Minibinder designs against a bacterial nuclear transport factor 2 family protein

The binder covers a mostly helical surface of this nuclear transport factor 2 family protein, where alanines and other nonpolar residues lie alongside several charged side chains. The starting minibinder has 70 residues and meets this surface with its second and third helices.

Target sequence: MIDQRRAEDYAREWVEAWNAHDLDRIMAHYDDDVVFTSPFVAEVTGGADGTIEGAASLRPYFTAALARSPDLHFADVSVLVGASSVCLLYRTVRGLRAAEVMVVDEGRVRRVYAHYAPAAGS

Starting binder: METMRELLIRLIKEEGLPNDDLLVNAIIFVLEGRGYDQNAAPTPEQREEVEKVGLPIIEDQKAFLERQKR

The two are predicted to dock like this:
């Protein structure tokens, strides 16, 4: 059972880590066996299904994201609480709206589904 | 003639890491954002930039993998 206040604390730390461009703080949120799915993964890895398996593989993907966007800053963060997951809603680089569903197990993220839409009013 | 991709693969191997297409592709993704072509042989100036971008990422990955073994 995920508590709303704990989910909000998680979201705040997650966003602060990204906005500090602190790769170690970012990676501390993820389980070693995390499975990460995003439409942007295929652009970076050339993979067909948009999925990265394992923190060791996820780290260079996040490194590339930070290096390509040195002004990366997530804004307007809010959180929705599921039975065993949280959904982070935020605005990412270039004004995209993002939704990341994160399945949490024992305080660490085990599965991610990232979603994006153009900024409102497109 | 050694391409930019081949150079990165060689640098990874020299650091003692296994061949890892995802790591190579991640570094290439950064370099291609700066206008580089992975299938072209880099000029001397481009080689310096490839190493300047690539080596810190490779070394960071090496350190991360070492920490995971503990």
């Amino acid at each position: 059972m995920i508590d709303q206040r704990r989910a909000e604390d998680y979201a705040r730390e997650w966003v602060e880590a990204w906005n500090a461009h602190d790769l170690d703080r970012i990676m501390a949120h993820y389980d070693d066996d995390v499975v990460f799915t995003s439409p942007f993964v295929a652009e970076v890895t050339g993979g067909a299904d948009g999925t990265i398996e394992g923190a060791a593989s996820l780290r260079p993907y996040f490194t590339a994201a930070l290096a390509r966007s040195p002004d990366l800053h997530f804004a307007d963060v809010s959180v929705l609480v599921g039975a065993s997951s949280v959904c982070l809603l935020y605005r990412t680089v270039r004004g995209l709206r993002a939704a990341e569903v994160m399945v949490v197990d024992e305080g660490r993220v085990r599965r991610v589904y990232a979603h994006y839409a153009p900024a409102a009013g497109s | 003639m050694e391409t930019m991709r081949e150079l990165l693969i060689r640098l990874i191997k020299e650091e003692g890491l296994p061949n890892d297409d995802l790591l190579v592709n991640a570094i290439i993704f950064v370099l291609e954002g700066r206008g580089y072509d992975q299938n072209a042989a880099p000029t001397p100036e481009q080689r310096e930039e490839v190493e300047k971008v690539g080596l810190p990422i490779i070394e960071d990955q090496k350190a991360f993998l070492e920490r995971q073994k503990r």

Every structure and every effect on binding here comes from computation, not experiment. Each design is made from, and compared with, the best one so far, called the parent sequence.

1. The edit is F29W, in helix 2, where Phe29 rests against target Val44 and Arg68. The modelled interface improves, and the edit is kept. Trp29 retains those contacts, including a backbone hydrogen bond to target Arg68, adds target Tyr61, Ala64 and Ala65, and hydrogen-bonds to target Glu43. The larger indole probably fills this patch better while supplying a donor that phenylalanine lacks.

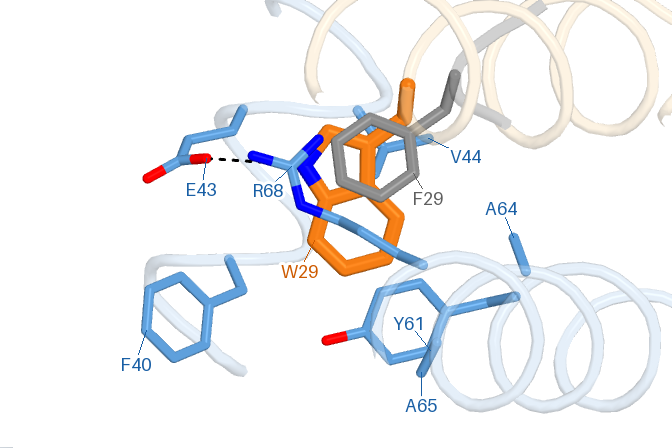
F29W, with the old side chain gray, the new one orange, and target residues including Glu43, Val44, Tyr61 and Arg68 blue. Dashes in these pictures mark polar contacts in a single prediction; the text counts only contacts that most of the models share.

2. Q61L replaces a helix 3 glutamine that lies on target Pro60 and hydrogen-bonds to the backbone of target Ala56. Predicted binding is weaker, so the parent sequence stands. The binder shifts: Leu61 meets target Ala64, and binder Leu22 leaves target Ile52 and Ser57. Leucine may be unable to hold the helices in their earlier position.

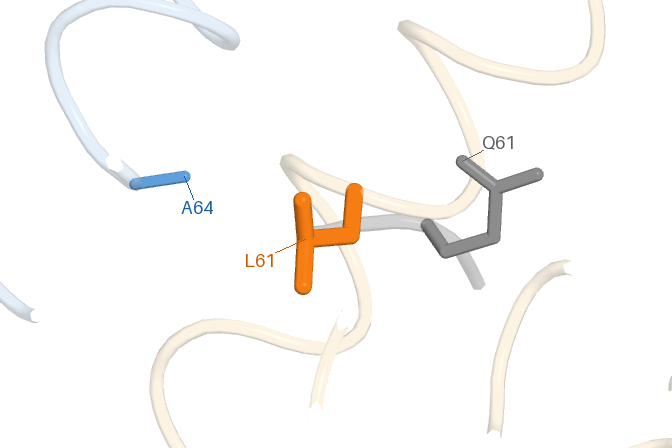
Q61L beside target Ala64, with the old binder laid onto the new pose.

3. This design pairs E15N, at a helix 1 position with no lasting target contact, with Q61F, at the glutamine touching target Ala56 and Pro60. The prediction is essentially unchanged, and neither edit is kept. Phe61 gives up the hydrogen bond but stays on target Pro60, while binder Asp60 gains a hydrogen bond to target Thr63. The glutamine's bond thus seems dispensable here, perhaps because the ring preserves the contact with proline.

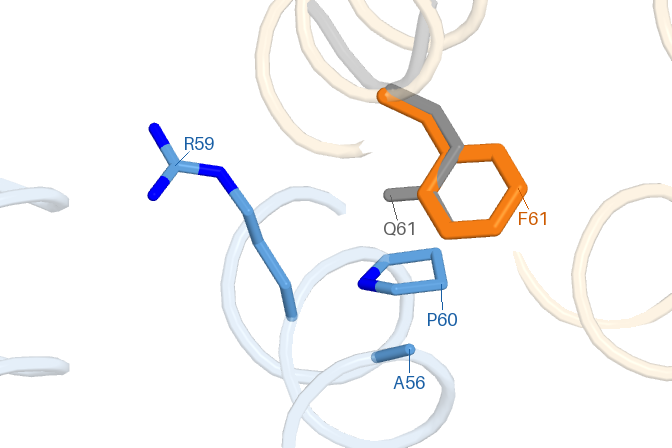
Q61F with target Ala56, Arg59 and Pro60.

4. F64Y adds a hydroxyl to a helix 3 ring that lies against target Ala56 and Arg59. The design is a better predicted binder and becomes the parent sequence. Tyr64 touches the same residues, so the contacts do not explain the gain, although a more polar ring may suit a site beside arginine.

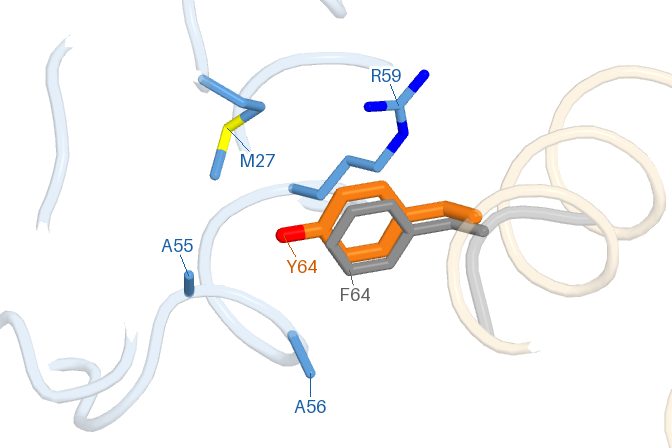
F64Y with target Met27, Ala55, Ala56 and Arg59.

5. N25Q and A26K both fall in helix 2. Binder Asn25 hydrogen-bonds to the backbone of target Val44, and binder Ala26 grazes target Val44, Pro60, Tyr61 and Ala64. The design comes out far behind in the prediction and is dropped. The model cannot place it reliably on the target. A long, charged lysine may fit badly in this close, largely nonpolar space, but the glutamine could also contribute.

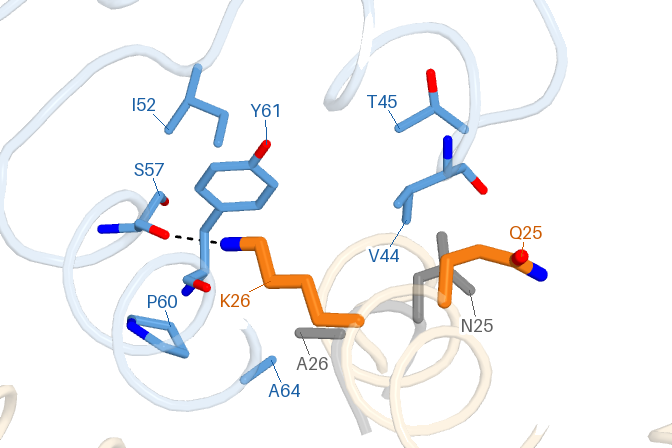
N25Q and A26K with target residues including Val44, Pro60, Tyr61 and Ala64.

6. The edits are L22M, in helix 2, and Q68R, in helix 3. Binder Leu22 contacts target Ile52 and Ser57, while binder Gln68 just reaches target Asp32. Predicted binding is stronger, and both edits carry forward. Met22 keeps leucine's partners and adds target Val44 and Tyr61, and binder Arg68 forms a salt bridge with target Asp32, though binder Asn25 loses its hydrogen bond. The flexible methionine, the new charge pair or both could account for the gain.

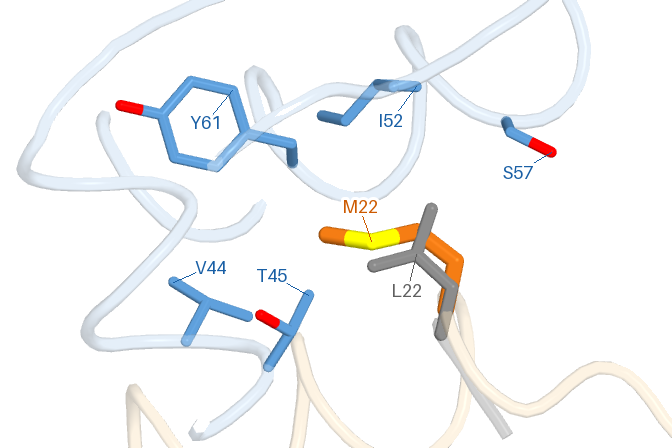
L22M with target Val44, Thr45, Ile52, Ser57 and Tyr61.

7. Q61L is now made in the updated parent sequence, where Gln61 still engages target Pro60 and the Ala56 backbone. The modelled interface deteriorates sharply, and glutamine stays. Leu61 only brushes target Pro60. Binder Leu23 also loses that proline, binder Met22 loses target Tyr61, and the salt bridge to target Asp32 breaks. As in design 2, leucine here appears to unsettle contacts well beyond its own.

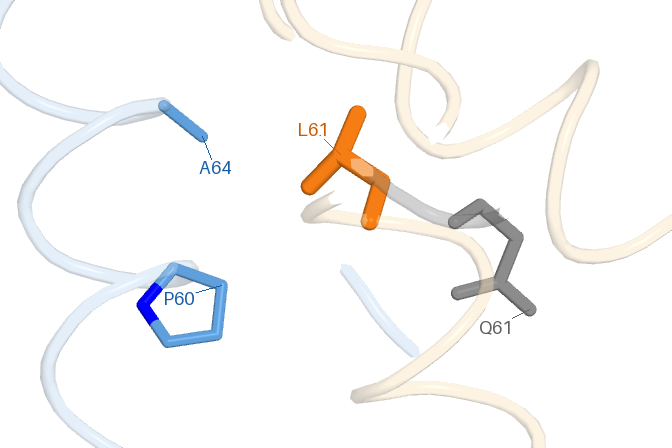
Q61L with target Pro60 and Ala64, the old binder superimposed on the new pose.

8. I12A, in helix 1, and D21K, in helix 2, change residues that make no consistent contact with the target. This design is a much better predicted binder, and both edits are kept. Neither new residue engages the target, and the only added contact is between binder Leu65 and target Ala56, which hardly explains so large a gain. Altered helix packing or overall charge may be involved.

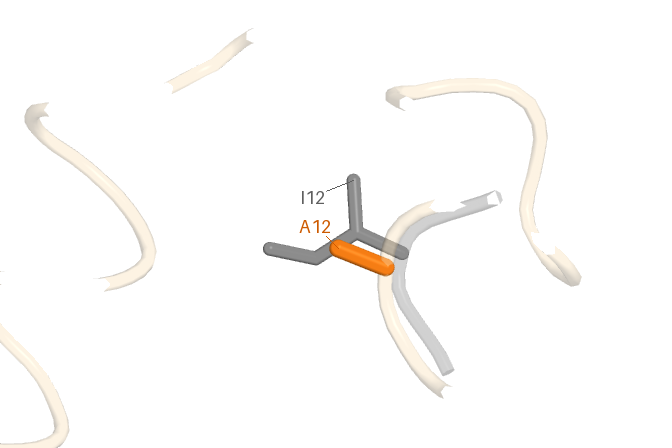
I12A, with no target residue close enough to be drawn.

9. M22A shortens the methionine that spans target Val44, Ile52, Ser57 and Tyr61, and Y64F removes the hydroxyl from the ring on target Arg59. By the model, the design is less likely to bind, and it is set aside. Ala22 reaches only target Ser57, while Phe64 touches target Ala55 and Arg59. Lost nonpolar packing is a plausible cause, but undoing the edit from design 4 may also cost something.

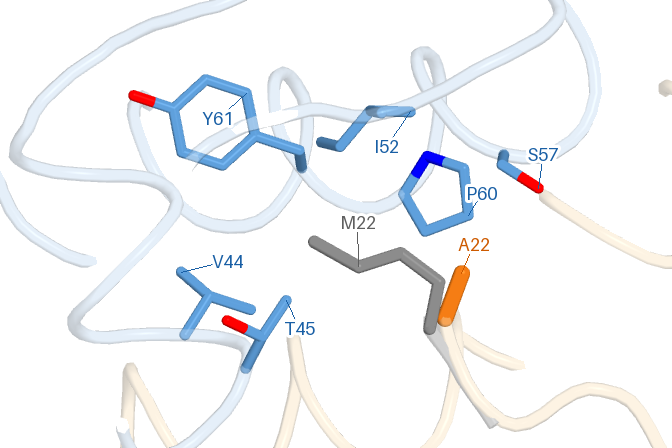
M22A with target residues including Val44, Ile52, Ser57 and Tyr61.

10. In helix 2, L23D and N25S replace the leucine on target Pro60 and the asparagine on target Val44. Predicted binding is much weaker, and neither edit is kept. Asp23 and Ser25 scarcely reach those partners. Aspartate likely pays to shed water beside a nonpolar proline, and serine may be too short, but their effects cannot be separated.

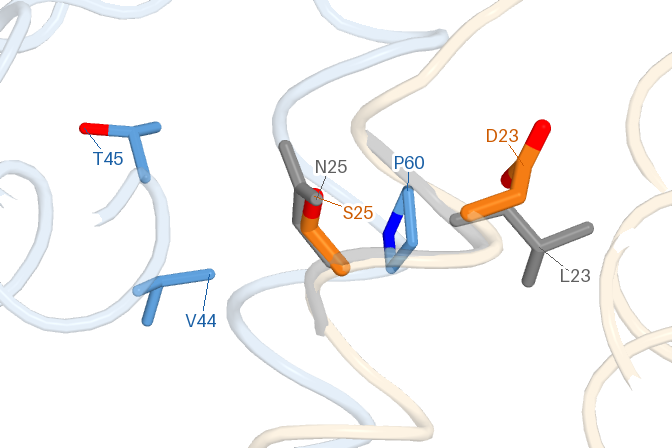
L23D and N25S with target Val44, Thr45 and Pro60.

11. I57L and Q61F alter helix 3, where Ile57 sits on target Thr63 and Gln61 meets target Ala56 and Pro60. The result is a far poorer predicted binder, so the parent sequence is retained. Leu57 moves to target Ala64, Phe61 stays on target Pro60, and target Ala56 trades binder Leu65 for Tyr64. Since design 3 tolerates Phe61, the changed branching at position 57 is suspect, although the parent sequence has also changed since then.

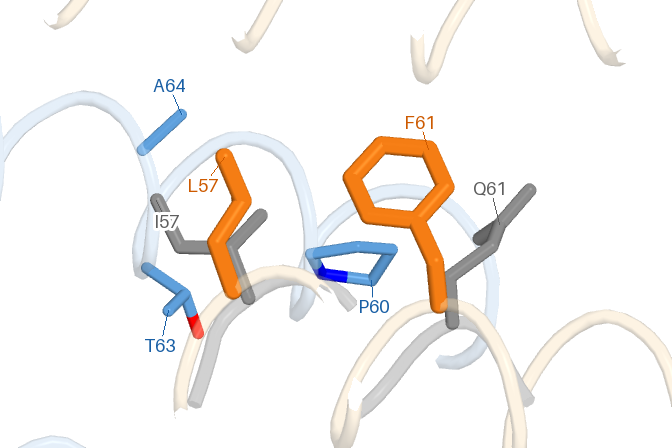
I57L and Q61F with target Pro60, Thr63 and Ala64, the old binder laid onto the new pose.

12. Y64L comes with R67E, also in helix 3. Binder Tyr64 lies on target Arg59, and binder Arg67 forms a salt bridge with target Asp24 while sitting near that same arginine. The design falls far behind in the prediction and is discarded. Leu64 contacts target Ala56 and Arg59, but Glu67 finds no stable partner, and binder Leu23 and Leu65 lose their contacts. Losing the salt bridge, the ring or both seems to outweigh any relief of repulsion between the arginines.

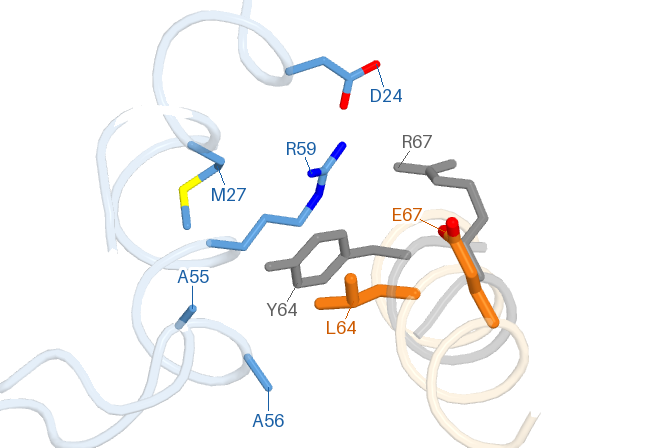
Y64L and R67E with target residues including Asp24, Ala56 and Arg59.

13. A26Y puts an aromatic ring in place of the helix 2 alanine that now rests on target Pro60. The modelled interface deteriorates, and alanine stays. Tyr26 reaches target Val44, Pro60 and Tyr61, but binder Met22 loses target Val44, Ile52 and Ser57. The two binder residues are a helical turn apart and probably compete for the same space.

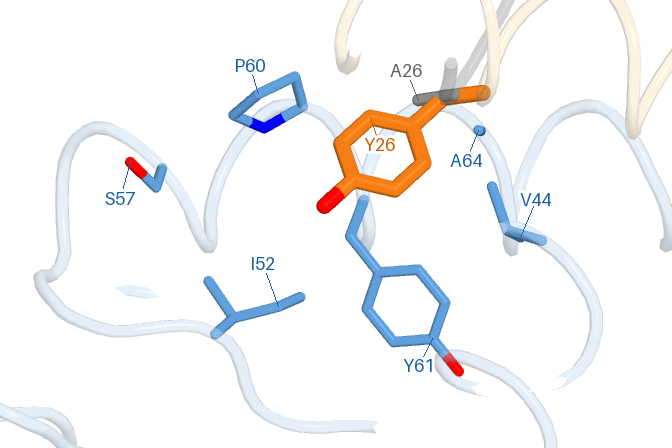
A26Y with target residues including Val44, Ile52, Pro60 and Tyr61.

14. D60W and L65V change the helix 3 aspartate paired with target Arg59 and the leucine against target Ala56. The model makes this design much less likely to bind, and it is not carried forward. Trp60 touches target Leu23 and Thr63 and makes a backbone hydrogen bond to target Arg59, while Val65 has no regular contact. The new packing apparently cannot repay the combined loss of the salt bridge and leucine's reach.

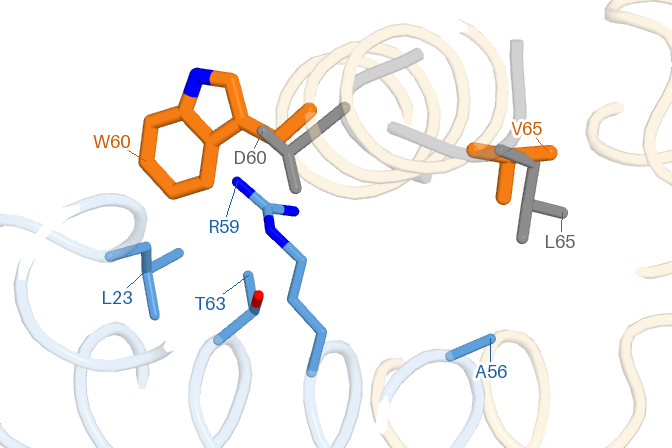
D60W and L65V with target Leu23, Ala56, Arg59 and Thr63.

15. M22L restores the starting residue where methionine touches target Val44, Ile52, Ser57 and Tyr61. Predicted binding is weaker, so methionine remains. Leu22 holds only target Ile52 and Ser57, with no contact changes elsewhere. This single edit isolates a benefit of methionine, probably the reach of its unbranched chain toward target Val44 and Tyr61.

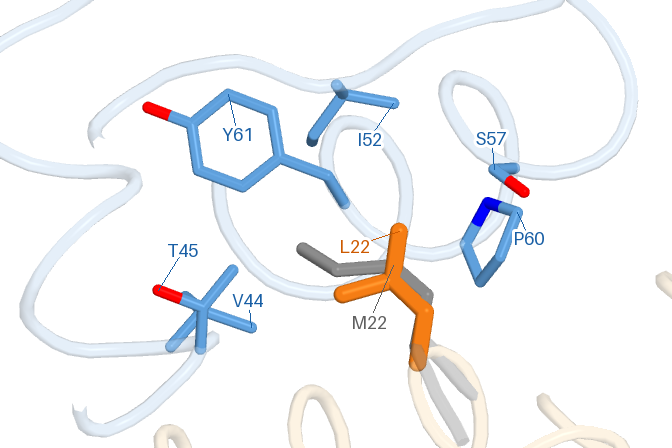
M22L with target residues including Val44, Ile52, Ser57 and Tyr61.

16. M22Y swaps the same methionine, set among target Val44, Ile52, Ser57 and Tyr61, for tyrosine. The design is a much poorer predicted binder and is dropped. Tyr22 contacts target Thr45, Ile52 and Ser57 but misses Val44 and Tyr61, and binder Leu65 leaves target Ala56. A rigid ring seems unable to follow methionine's path.

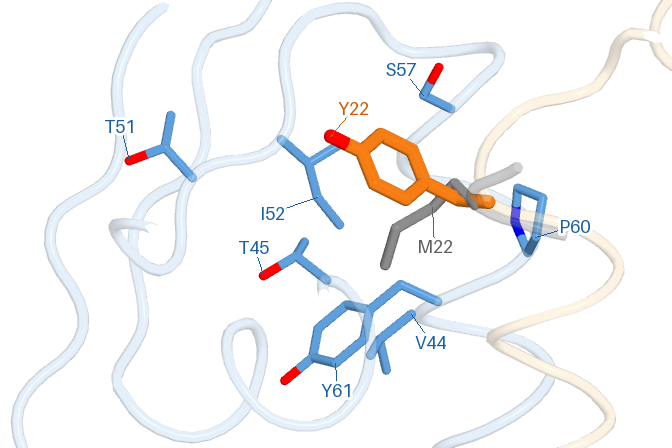
M22Y with target residues including Val44, Thr45, Ile52, Ser57 and Tyr61.

The best overall is design 8, which carries I12A, D21K, L22M, F29W, F64Y and Q68R. Its predicted binding is far stronger than that of the starting binder, and its interface is modelled with confidence.

Final binder: METMRELLIRLAKEEGLPNDKMLVNAIIWVLEGRGYDQNAAPTPEQREEVEKVGLPIIEDQKAYLERRKR

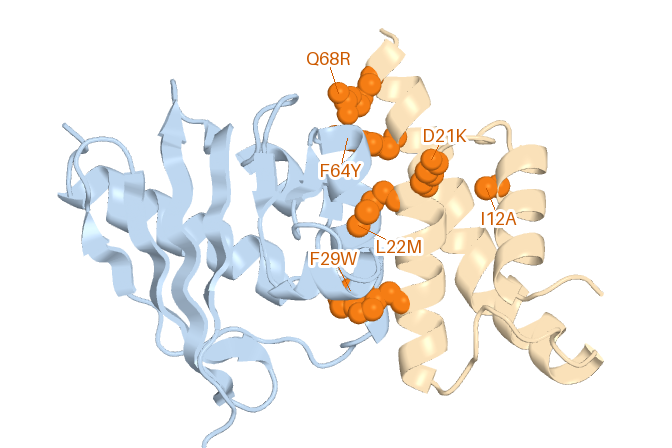
The whole final complex, with the target pale blue, the binder pale orange, and side chains that differ from the start as orange spheres.

On binder helix 2, the predictions favor nonpolar side chains matched to the available space. Trp29 covers target Val44, Tyr61, Ala64 and Ala65 and hydrogen-bonds to target Glu43. A flexible Met22 spans target Val44, Ile52, Ser57 and Tyr61, and a small Ala26 appears to leave it room. Binder Leu23, Asn25 and Val30 complete this face.

On binder helix 3, they favor Ile57 against target Thr63, Gln61 at target Ala56 and Pro60, Tyr64 on target Arg59, and Leu65 on target Ala56. An acidic Asp60 and a basic Arg67 pair with target Arg59 and Asp24, respectively, though both are changed only alongside other edits. Binder Arg68 rests on target Ala56 in the final model, so its earlier salt bridge is uncertain. Away from the interface, binder Ala12 and Lys21 are favored as a pair, for unclear reasons.

The predictions disfavor leucine at binder position 61, leucine or tyrosine at 22, and bulk at 26. Paired edits also argue, less firmly, against acidic residues at binder positions 23 and 67, tryptophan at 60, leucine at 57 or 64, and shorter side chains at 22, 25 and 65.